# Fitting a nanobody to a HutD/Ves family protein

How can one binder accommodate aromatic rings, charged side chains and exposed backbone at a single site? A patch made mostly of strands on the HutD/Ves family protein from Kallipyga poses this problem. Its tyrosines, phenylalanine and tryptophan offer surfaces to cover, while nearby arginines, acidic residues and peptide groups need polar partners if they lose contact with water.

Target sequence: MRIIPPDAFRRSTWSGGETTELTIFPEGENFKDRTFLFRISSASFTGTESVFSDFTGYQRYILPLAGSLWLAHADPQGQPLYRRDLVPYEVDYFSGAWTTQSGNSLDCRDFNLIVREDLPTQLAVLRPGEAYVPKRRGLLFAYSPADARIRLGSGDPQDLPAGHLALVEEEDALFLLEVVSAESPLVVGEVGVGEKAQKILLVEK

Starting nanobody (VHH) sequence: QVQLQESGGGLVQPGGSLRLSCAASGSISSLYAMGWYRQPPGKQREWVATIIGDGGTNYADSVKGRFAISRDNAKNTVYLQMNDLKPEDTAVYYCNAVPRRGASWGQGTQVTVSS

The two are predicted to dock like this:
């Protein structure tokens, strides 16, 4: 298990706020190239409304960590699909190919997972005493804006300090992840980056 | 393509209740969302309620506390329980279903709230 500190994250400022890239997989991929398998980020805002970029070929998970966030989804022709009004730790799951408008409170911080639509993916929000049971080999991640302690399988509890990202790879990603203690809920998820499928996808594009 | 059929509309007095049903021709368990929209006389269609795959719900401010969306995956049906109805709730109510691509819409059911 790797614990990635906030000072290792890449930050960028844009006209509507700041985005912190917690990770991109494979490591070293450029977000703009649309060749990554998945990307995890967190944003803060100076404005209150946005239109999401086109991510055709990807699926998306979003949740506020603080404040409020609404999403109005439409198809590429502008026909309405559905609307969500999210409070902290409520998750919306949607297609990156949709035309999505959003609004947020000024104190909103969000958590974003953008992942290839052909990869098996799960995302959950866990509280103390809860556990995540992985479904497959791949990558498992855990994040919280506040201090936590986590346990993999029968191992000793480990610290997950505020704003740090935990990454668990390969065979260890099959271990149950338990939240021993936490001052805020944890965002936990898995991406099925099978060795063979991942190598094929990376080589071909 | 899933076909949708709304039912349960009608004429009701202010303060009354109605339950709308939206029966789907196929499984609803894999949909991203189902929801209700309405079109008041002479106005554009407006969002009313959403229900997503994990059971999460959202409501327009004008109906919060009065309307409740629910679903029954075994019956492939979504419901809208409407309580404390007001004249402003008079509209044609449409159900939609959101798969990965596109959306399916019902033909609508009329709700009229009048003395």
């Amino acid at each position: 298990m790797r614990i990635i500190p906030p000072d290792a994250f890449r930050r960028s400022t844009w006209s509507g706020g700041e985005t912190t890239e917690l990770t991109i997989f494979p490591e070293g991929e450029n977000f703009k190239d649309r060749t990554f398998l998945f990307r995890i980020s967190s944003a803060s805002f100076t404005g209150t409304e946005s239109v999401f970029s086109d991510f055709t070929g990807y699926q998306r998970y979003i949740l506020p960590l603080a404040g409020s966030l609404w999403l109005a989804h439409a198809d590429p022709q502008g026909q309405p699909l559905y609307r969500r009004d999210l409070v902290p730790y409520e998750v919306d799951y949607f297609s990156g190919a949709w035309t999505t408008q959003s609004g947020n409170s000024l104190d909103c911080r969000d958590f974003n997972l953008i992942v290839r639509e052909d990869l098996p993916t799960q995302l959950a929000v866990l509280r103390p005493g809860e556990a995540y049971v992985p479904k497959r080999r791949g990558l498992l991640f855990a994040y919280s804006p506040a201090d936590a302690r986590i346990r993999l399988g029968s191992g000793d509890p480990q610290d997950l300090p505020a704003g740090h990202l935990a990454l668990v790879e390969e065979e260890d990603a099959l271990f149950l992840l338990e939240v021993v203690s936490a001052e805020s809920p944890l965002v936990v998820g898995e991406v099925g980056v099978g060795e063979k499928a991942q190598k094929i996808l990376l080589v071909e594009k | 393509q899933v076909q949708l059929q709304e039912s349960g509309g009608g004429l009701v007095q202010p303060g009354g209740s109605l339950r709308l049903s939206c029966a789907a021709s196929g499984s609803i368990s894999s949909l991203y969302a189902m929801g209700w929209y309405r079109q008041p006389p002479g106005k554009q269609r407006e969002w009313v309620a959403t229900i997503i795959g994990d059971g999460g719900t959202n409501y327009a401010d004008s109906v919060k506390g009065r309307f409740a969306i629910s679903r029954d995956n075994a019956k492939n049906t979504v419901y809208l329980q409407m309580n404390d109805l007001k004249p402003e709730d008079t509209a044609v109510y449409y159900c939609n279903a959101v798969p990965r691509r596109g959306a399916s819409w019902g033909q609508g059911t009329q709700v009229t709230v009048s003395s």

All structures and outcomes here are computed, so laboratory measurements might tell a different story. Residues are numbered sequentially along each chain, without an antibody numbering scheme. Each round makes one or more replacements in the running best, initially the starting nanobody.

## Round 1: p.Arg100Asp

What does reversing a charge in the binder's CDR3 loop do?

Prediction: Binding is computed to be far weaker, and the replacement is dropped. Binder Arg100 forms a salt bridge with target Glu117 and a backbone hydrogen bond to target Trp98. Aspartate is shorter and could repel the glutamate, though the variant has no reliable pose in which to check this.

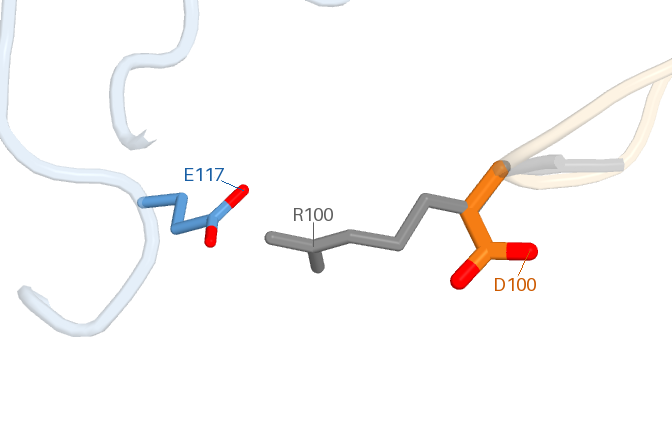
Close-up of p.Arg100Asp, with the old side chain in gray, the new one in orange and target Glu117 in blue. Dashes in these pictures mark polar contacts in a single prediction; the text goes by what most predictions agree on, which may be fewer bonds.

## Round 2: p.Ile52Val and p.Gly102Leu

What happens when a CDR2 side chain shrinks and a CDR3 glycine becomes leucine?

Prediction: The pair scores far below the running best and is discarded. Binder Val52 rests against target Arg84, as isoleucine does. Binder position 102 trades a glancing contact with target Leu81 for equally faint ones with Asp75 and Gln77. These small differences do not explain the loss.

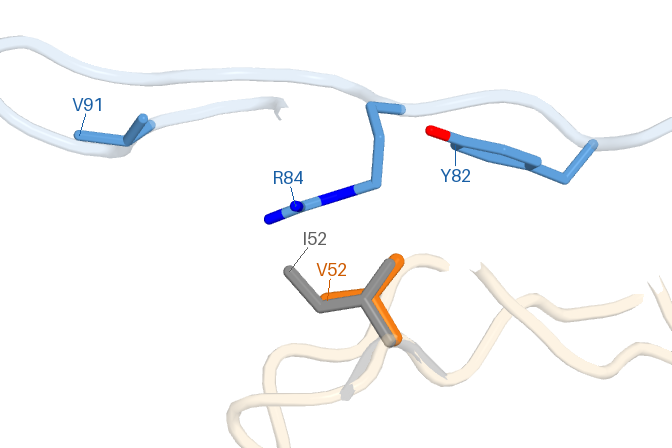
The p.Ile52Val replacement beside target Tyr82, Arg84 and Val91.

## Round 3: p.Ser30Asp

How does a negative charge in CDR1 fare?

Prediction: The variant outperforms the starting design in silico and becomes the running best. Neither serine nor aspartate keeps steady contact with the target. Nearby, binder Tyr32 gains a hydrogen bond to target Gln59 and packing against Tyr82, so the effect may be indirect, through the way the loop sits.

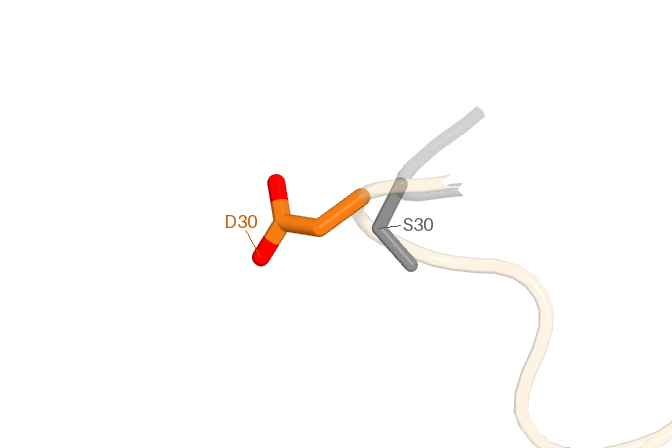
The p.Ser30Asp replacement, with no target residue near enough to draw.

## Round 4: p.Ala33Lys and p.Arg100Gln

What follows from adding a positive charge to CDR1 and removing one from CDR3?

Prediction: Modelled binding is much weaker, and neither replacement is kept. In the running best, binder Ala33 lies against target Tyr82, while binder Arg100 now only grazes target Gln59. The variant cannot be placed with confidence. Lysine may crowd the tyrosine, but its effect cannot be separated from glutamine's.

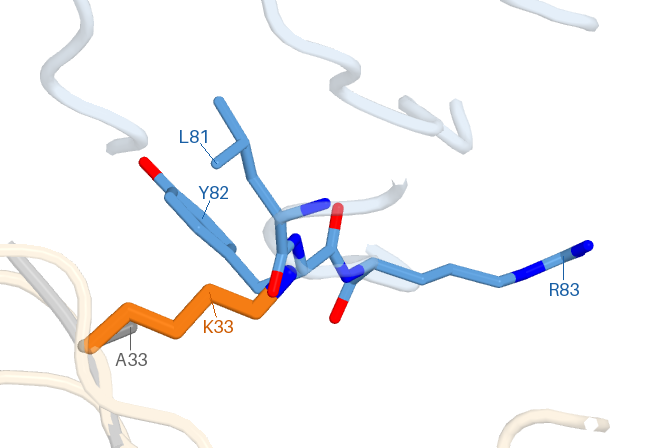
The p.Ala33Lys replacement, laid onto the earlier design's pose, with target Leu81, Tyr82 and Arg83.

## Round 5: p.Tyr32Phe

Does the hydroxyl of binder Tyr32 matter?

Prediction: The variant scores about level with the running best, which keeps its tyrosine. Phenylalanine loses the hydrogen bond to target Gln59 and the contact with Tyr82, but still nestles against Tyr93, Phe94 and Trp98. The hydroxyl appears dispensable, perhaps because its bond to the target merely replaces a bond to water.

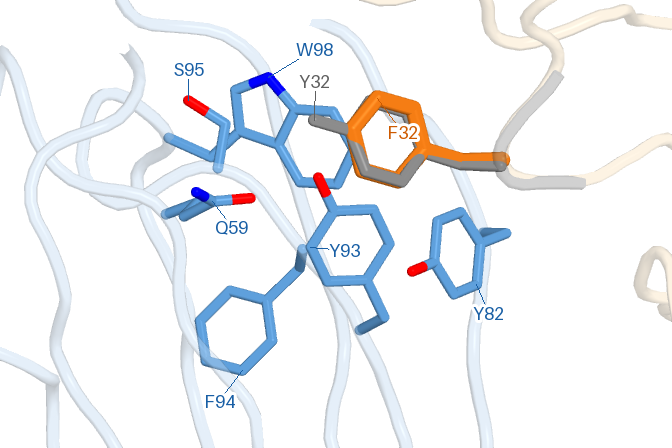
The p.Tyr32Phe replacement among target Gln59, Tyr82, Tyr93, Phe94 and Trp98.

## Round 6: p.Asn58Leu

What if a CDR2 amide gives way to a hydrocarbon of similar size?

Prediction: Leucine is predicted to weaken binding greatly and is set aside. Binder Asn58 lies against target Arg84 and Asp85, hydrogen bonding to the arginine and to the aspartate's backbone. Leucine's side chain cannot make such bonds, which may be why no dependable pose emerges.

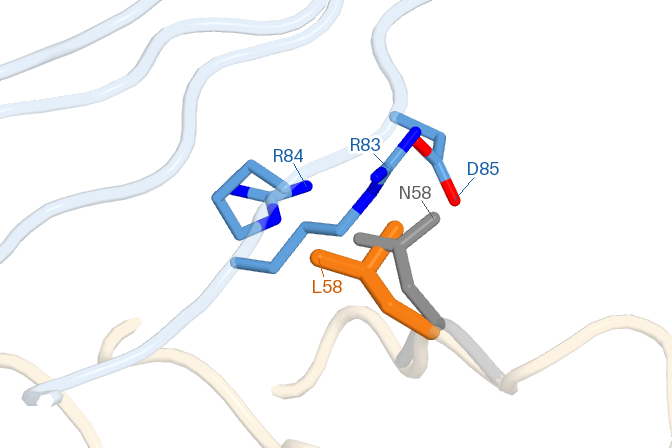
The p.Asn58Leu variant overlaid on the earlier pose, with target Arg83, Arg84 and Asp85.

## Round 7: p.Ile52Glu

How does an acidic side chain do at binder position 52?

Prediction: It underperforms by a wide margin in silico, so isoleucine stays. Binder Ile52 leans on target Arg84. Glutamate might seem a natural partner for arginine, yet the variant finds no convincing pose. Stripping water from a carboxylate may cost more here than charge pairing can repay.

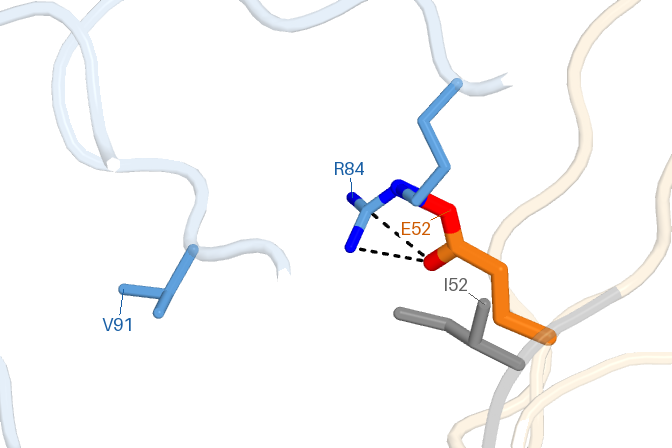
The p.Ile52Glu replacement with target Arg84 and Val91.

## Round 8: p.Tyr32Thr

What comes of exchanging the CDR1 ring for a small polar side chain?

Prediction: Threonine scores far below tyrosine and is not adopted. Binder Thr32 still touches target Tyr82, but loses the packing against Tyr93, Phe94 and Trp98 and the bond to Gln59. Since phenylalanine gives up that bond with little effect, the missing ring is the likelier cause.

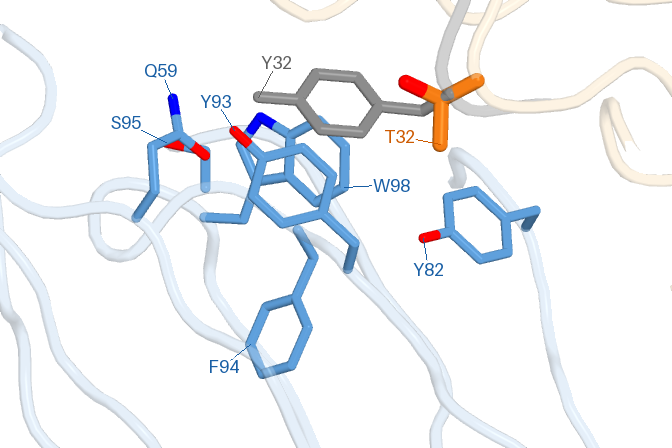
The p.Tyr32Thr replacement among target Gln59, Tyr82, Tyr93, Phe94 and Trp98.

## Round 9: p.Val98Ala and p.Arg100Tyr

How does CDR3 respond to trimming one side chain and making another aromatic?

Prediction: Binding is expected to be far weaker, and the running best stands. Binder Val98 fits against target Leu81, Tyr82 and Trp98, whereas binder Arg100 only brushes target Gln59. Alanine could leave that hydrophobic patch underfilled, but the variant's placement is uncertain and either replacement could be responsible.

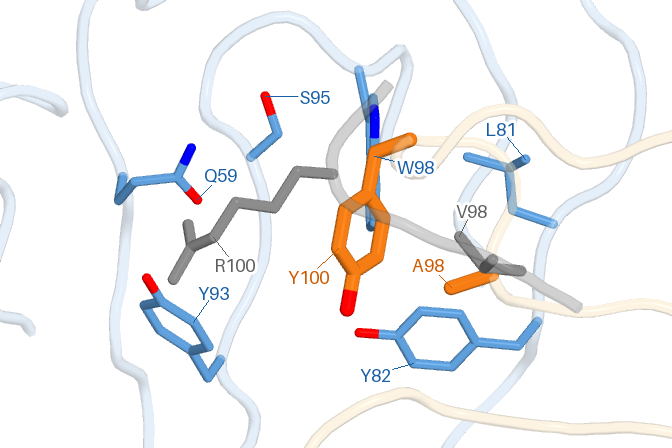
The p.Val98Ala and p.Arg100Tyr replacements, laid onto the earlier pose, with target Gln59, Leu81, Tyr82 and Trp98.

## Round 10: p.Asn58Ala

What happens when binder position 58 carries just a methyl group?

Prediction: The variant heavily underperforms in silico and is dropped. Alanine still touches target Arg84, but loses asparagine's hydrogen bonds and its contact with Asp85. The pose shifts: target Tyr82 now meets binder Trp47 and Ile52 in place of Tyr32 and Ala33. Together with the leucine result, this suggests that hydrogen bonding at position 58 helps hold the binder in register.

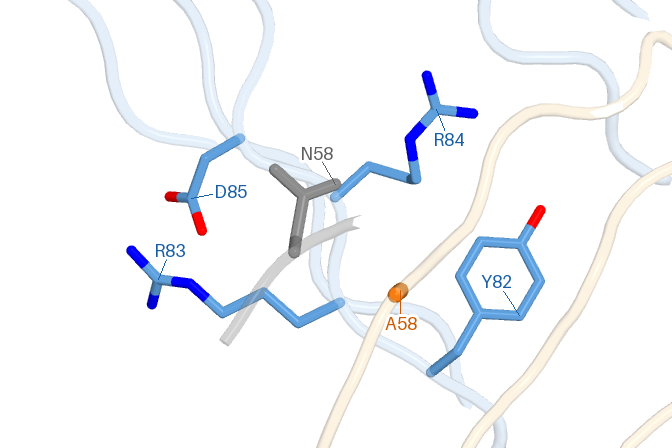
The p.Asn58Ala replacement beside target Tyr82, Arg83, Arg84 and Asp85.

## Round 11: p.Pro99Ser

What does exchanging the CDR3 proline for serine do?

Prediction: Serine is predicted to strengthen binding and joins Asp30 in the running best. Binder Pro99 has no lasting target contact, and Ser99 only skims target Trp98. Contacts alone do not explain the gain, though removing proline's backbone constraint may let the loop settle more comfortably.

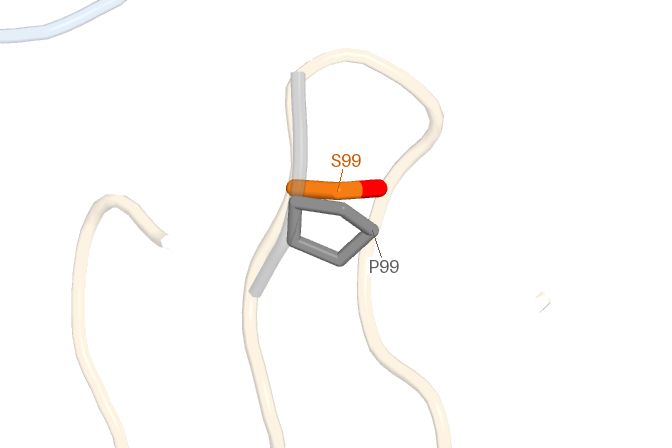
The p.Pro99Ser replacement, with no target residue close enough to show.

## Round 12: p.Thr50Ile and p.Asn58Ser

How does CDR2 fare with one side chain made nonpolar and another shortened?

Prediction: The combination scores far below the running best and is discarded. Binder Ile50 keeps threonine's packing against target Tyr82 but loses its hydrogen bond to the Arg83 backbone. Binder Ser58 bonds to target Arg84 without asparagine's hold on Asp85. The pose shifts, and binder Tyr37, Trp47 and Asn96 lose contacts with target Pro80, Arg83 and Leu81, respectively. This round alone cannot apportion the loss.

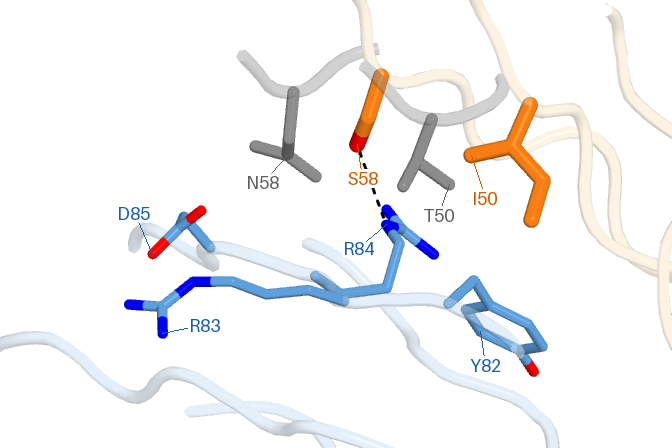
The p.Thr50Ile and p.Asn58Ser replacements along target Tyr82, Arg83, Arg84 and Asp85.

## Round 13: p.Asn58Asp and p.Arg100Leu

What results from an acid in CDR2 together with a leucine in CDR3?

Prediction: Computed binding is much weaker, so neither is retained. Binder Asp58 keeps the bond to the target Asp85 backbone and forms a salt bridge with Arg84, but sits near the like charge of target Glu90. Binder Leu100 presses against target Phe94, Ser95 and Trp98, whereas arginine makes only light contacts. Meanwhile, binder Tyr32 loses its packing against target Phe94 and Trp98. Repulsion, competition for the aromatic patch or both may outweigh the new contacts.

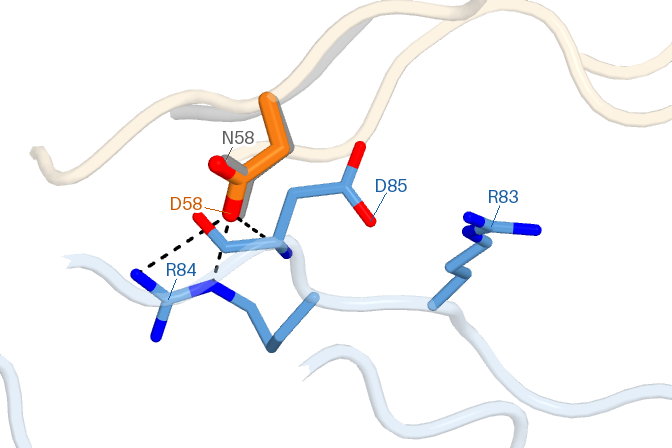
The p.Asn58Asp replacement with target Arg83, Arg84 and Asp85.

## Round 14: p.Thr50Phe and p.Gly102Ile

What does extra hydrophobic bulk in CDR2 and CDR3 bring?

Prediction: The pair underperforms severely in silico and is left behind. Binder Thr50 touches target Tyr82 and bonds to the Arg83 backbone, while binder Gly102 hardly reaches target Leu81. Phenylalanine removes the hydroxyl and may not fit, but with isoleucine also present and no trustworthy pose, the cause stays open.

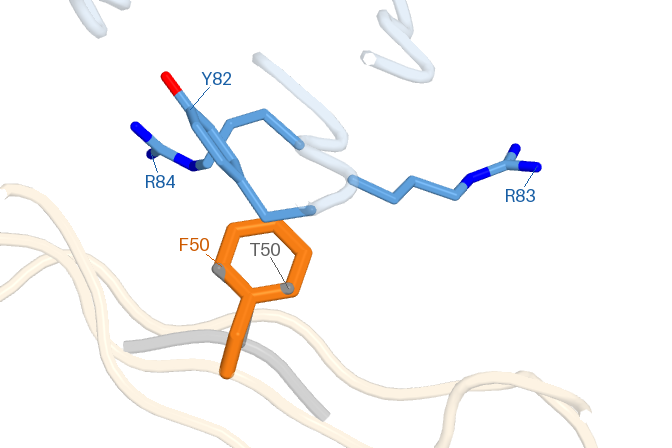
The p.Thr50Phe replacement, overlaid on the earlier pose, with target Tyr82, Arg83 and Arg84.

## Round 15: p.Ile52Thr and p.Asn58Ser

How do two small hydroxyl-bearing side chains perform in CDR2?

Prediction: This variant scores above the running best and takes its place. Binder Thr52 preserves isoleucine's packing against target Arg84. Binder Ser58, like asparagine, hydrogen bonds to target Arg84 and the Asp85 backbone, and the backbone of binder Thr57 gains a bond to that arginine. The credit belongs to the pair. Serine's acceptability here suggests that the loss in round 12 involves Ile50, alone or in combination.

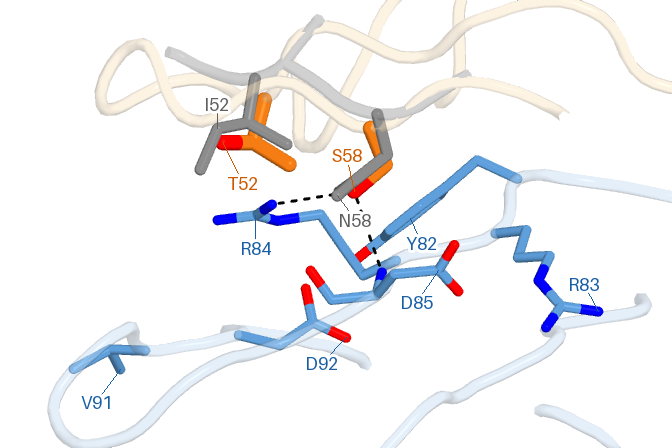
The p.Ile52Thr and p.Asn58Ser replacements with target Tyr82 through Asp85, Val91 and Asp92.

## Round 16: p.Gly102Leu

What does leucine at binder position 102 do on its own?

Prediction: It is predicted to weaken binding, and glycine remains. Either residue makes only marginal contact with target Leu81. Binder Ser58 gains packing against target Asp85, and binder Tyr32 loses its bond to target Gln59, which round 5 suggests matters little. The cost may instead lie in a loop shape that glycine adopts more easily.

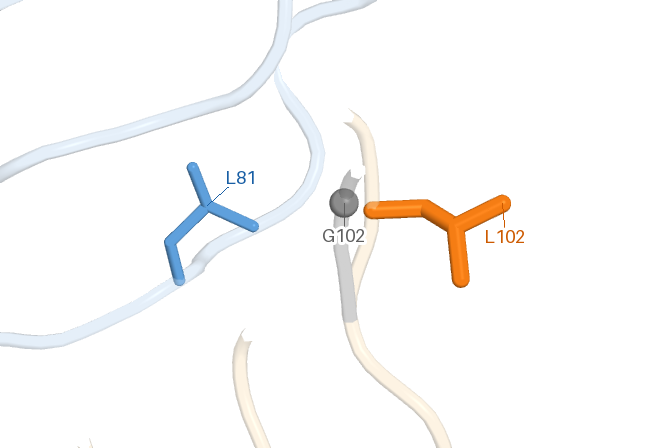
The p.Gly102Leu replacement beside target Leu81.

## Round 17: p.Ser58Tyr

What if the hydroxyl at binder position 58 sits on an aromatic ring?

Prediction: Tyrosine scores far below serine and is rejected. Serine's bonds to target Arg84 and the Asp85 backbone disappear, and the binder takes a different pose in which Tyr58 has no consistent target contact. The ring probably carries its hydroxyl too far out to serve the same partners.

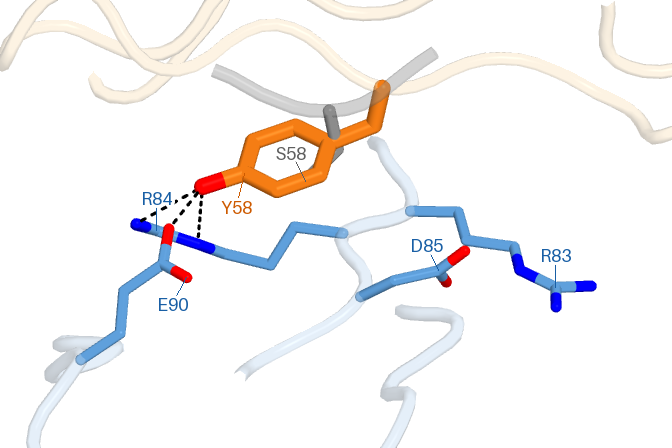
The p.Ser58Tyr replacement with target Arg83, Arg84, Asp85 and Glu90.

## The resulting design

The overall best comes from round 15 and carries p.Ser30Asp, p.Ile52Thr, p.Asn58Ser and p.Pro99Ser. Its predicted binding is far stronger than the starting nanobody's, and its interface is modelled with confidence.

Final sequence: QVQLQESGGGLVQPGGSLRLSCAASGSISDLYAMGWYRQPPGKQREWVATITGDGGTSYADSVKGRFAISRDNAKNTVYLQMNDLKPEDTAVYYCNAVSRRGASWGQGTQVTVSS

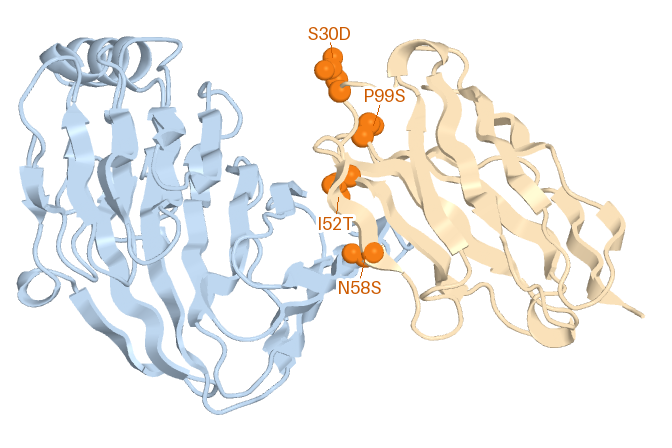
The whole final complex, with the target in pale blue, the binder in pale orange and side chains that differ from the start as orange spheres.

## What this target wants from a binder

Over the hydrophobic patch, the predictions favor an aromatic ring at binder position 32, either tyrosine or phenylalanine, against target Tyr93, Phe94 and Trp98. Binder Ala33 and Val98 add compact packing around target Tyr82, although neither is tested alone.

Along target Pro80 to Asp85, they favor well-placed hydrogen bonds. Binder position 58 suits a short, neutral polar side chain: asparagine, or serine paired with Thr52. Binder Thr50, Tyr37 and Asn96 bond to the target backbone, and binder Trp47 rests on target Arg83. Around the edges, the predictions favor binder Asp30, Ser99 and Gly102, with Arg100 within reach of target Glu117.

They disfavor losing the ring at binder position 32, nonpolar or bulky side chains at 58, acids at 52 or 100, and leucine at 102. Larger nonpolar residues at binder position 50 also look unfavorable, though that evidence comes only from paired replacements.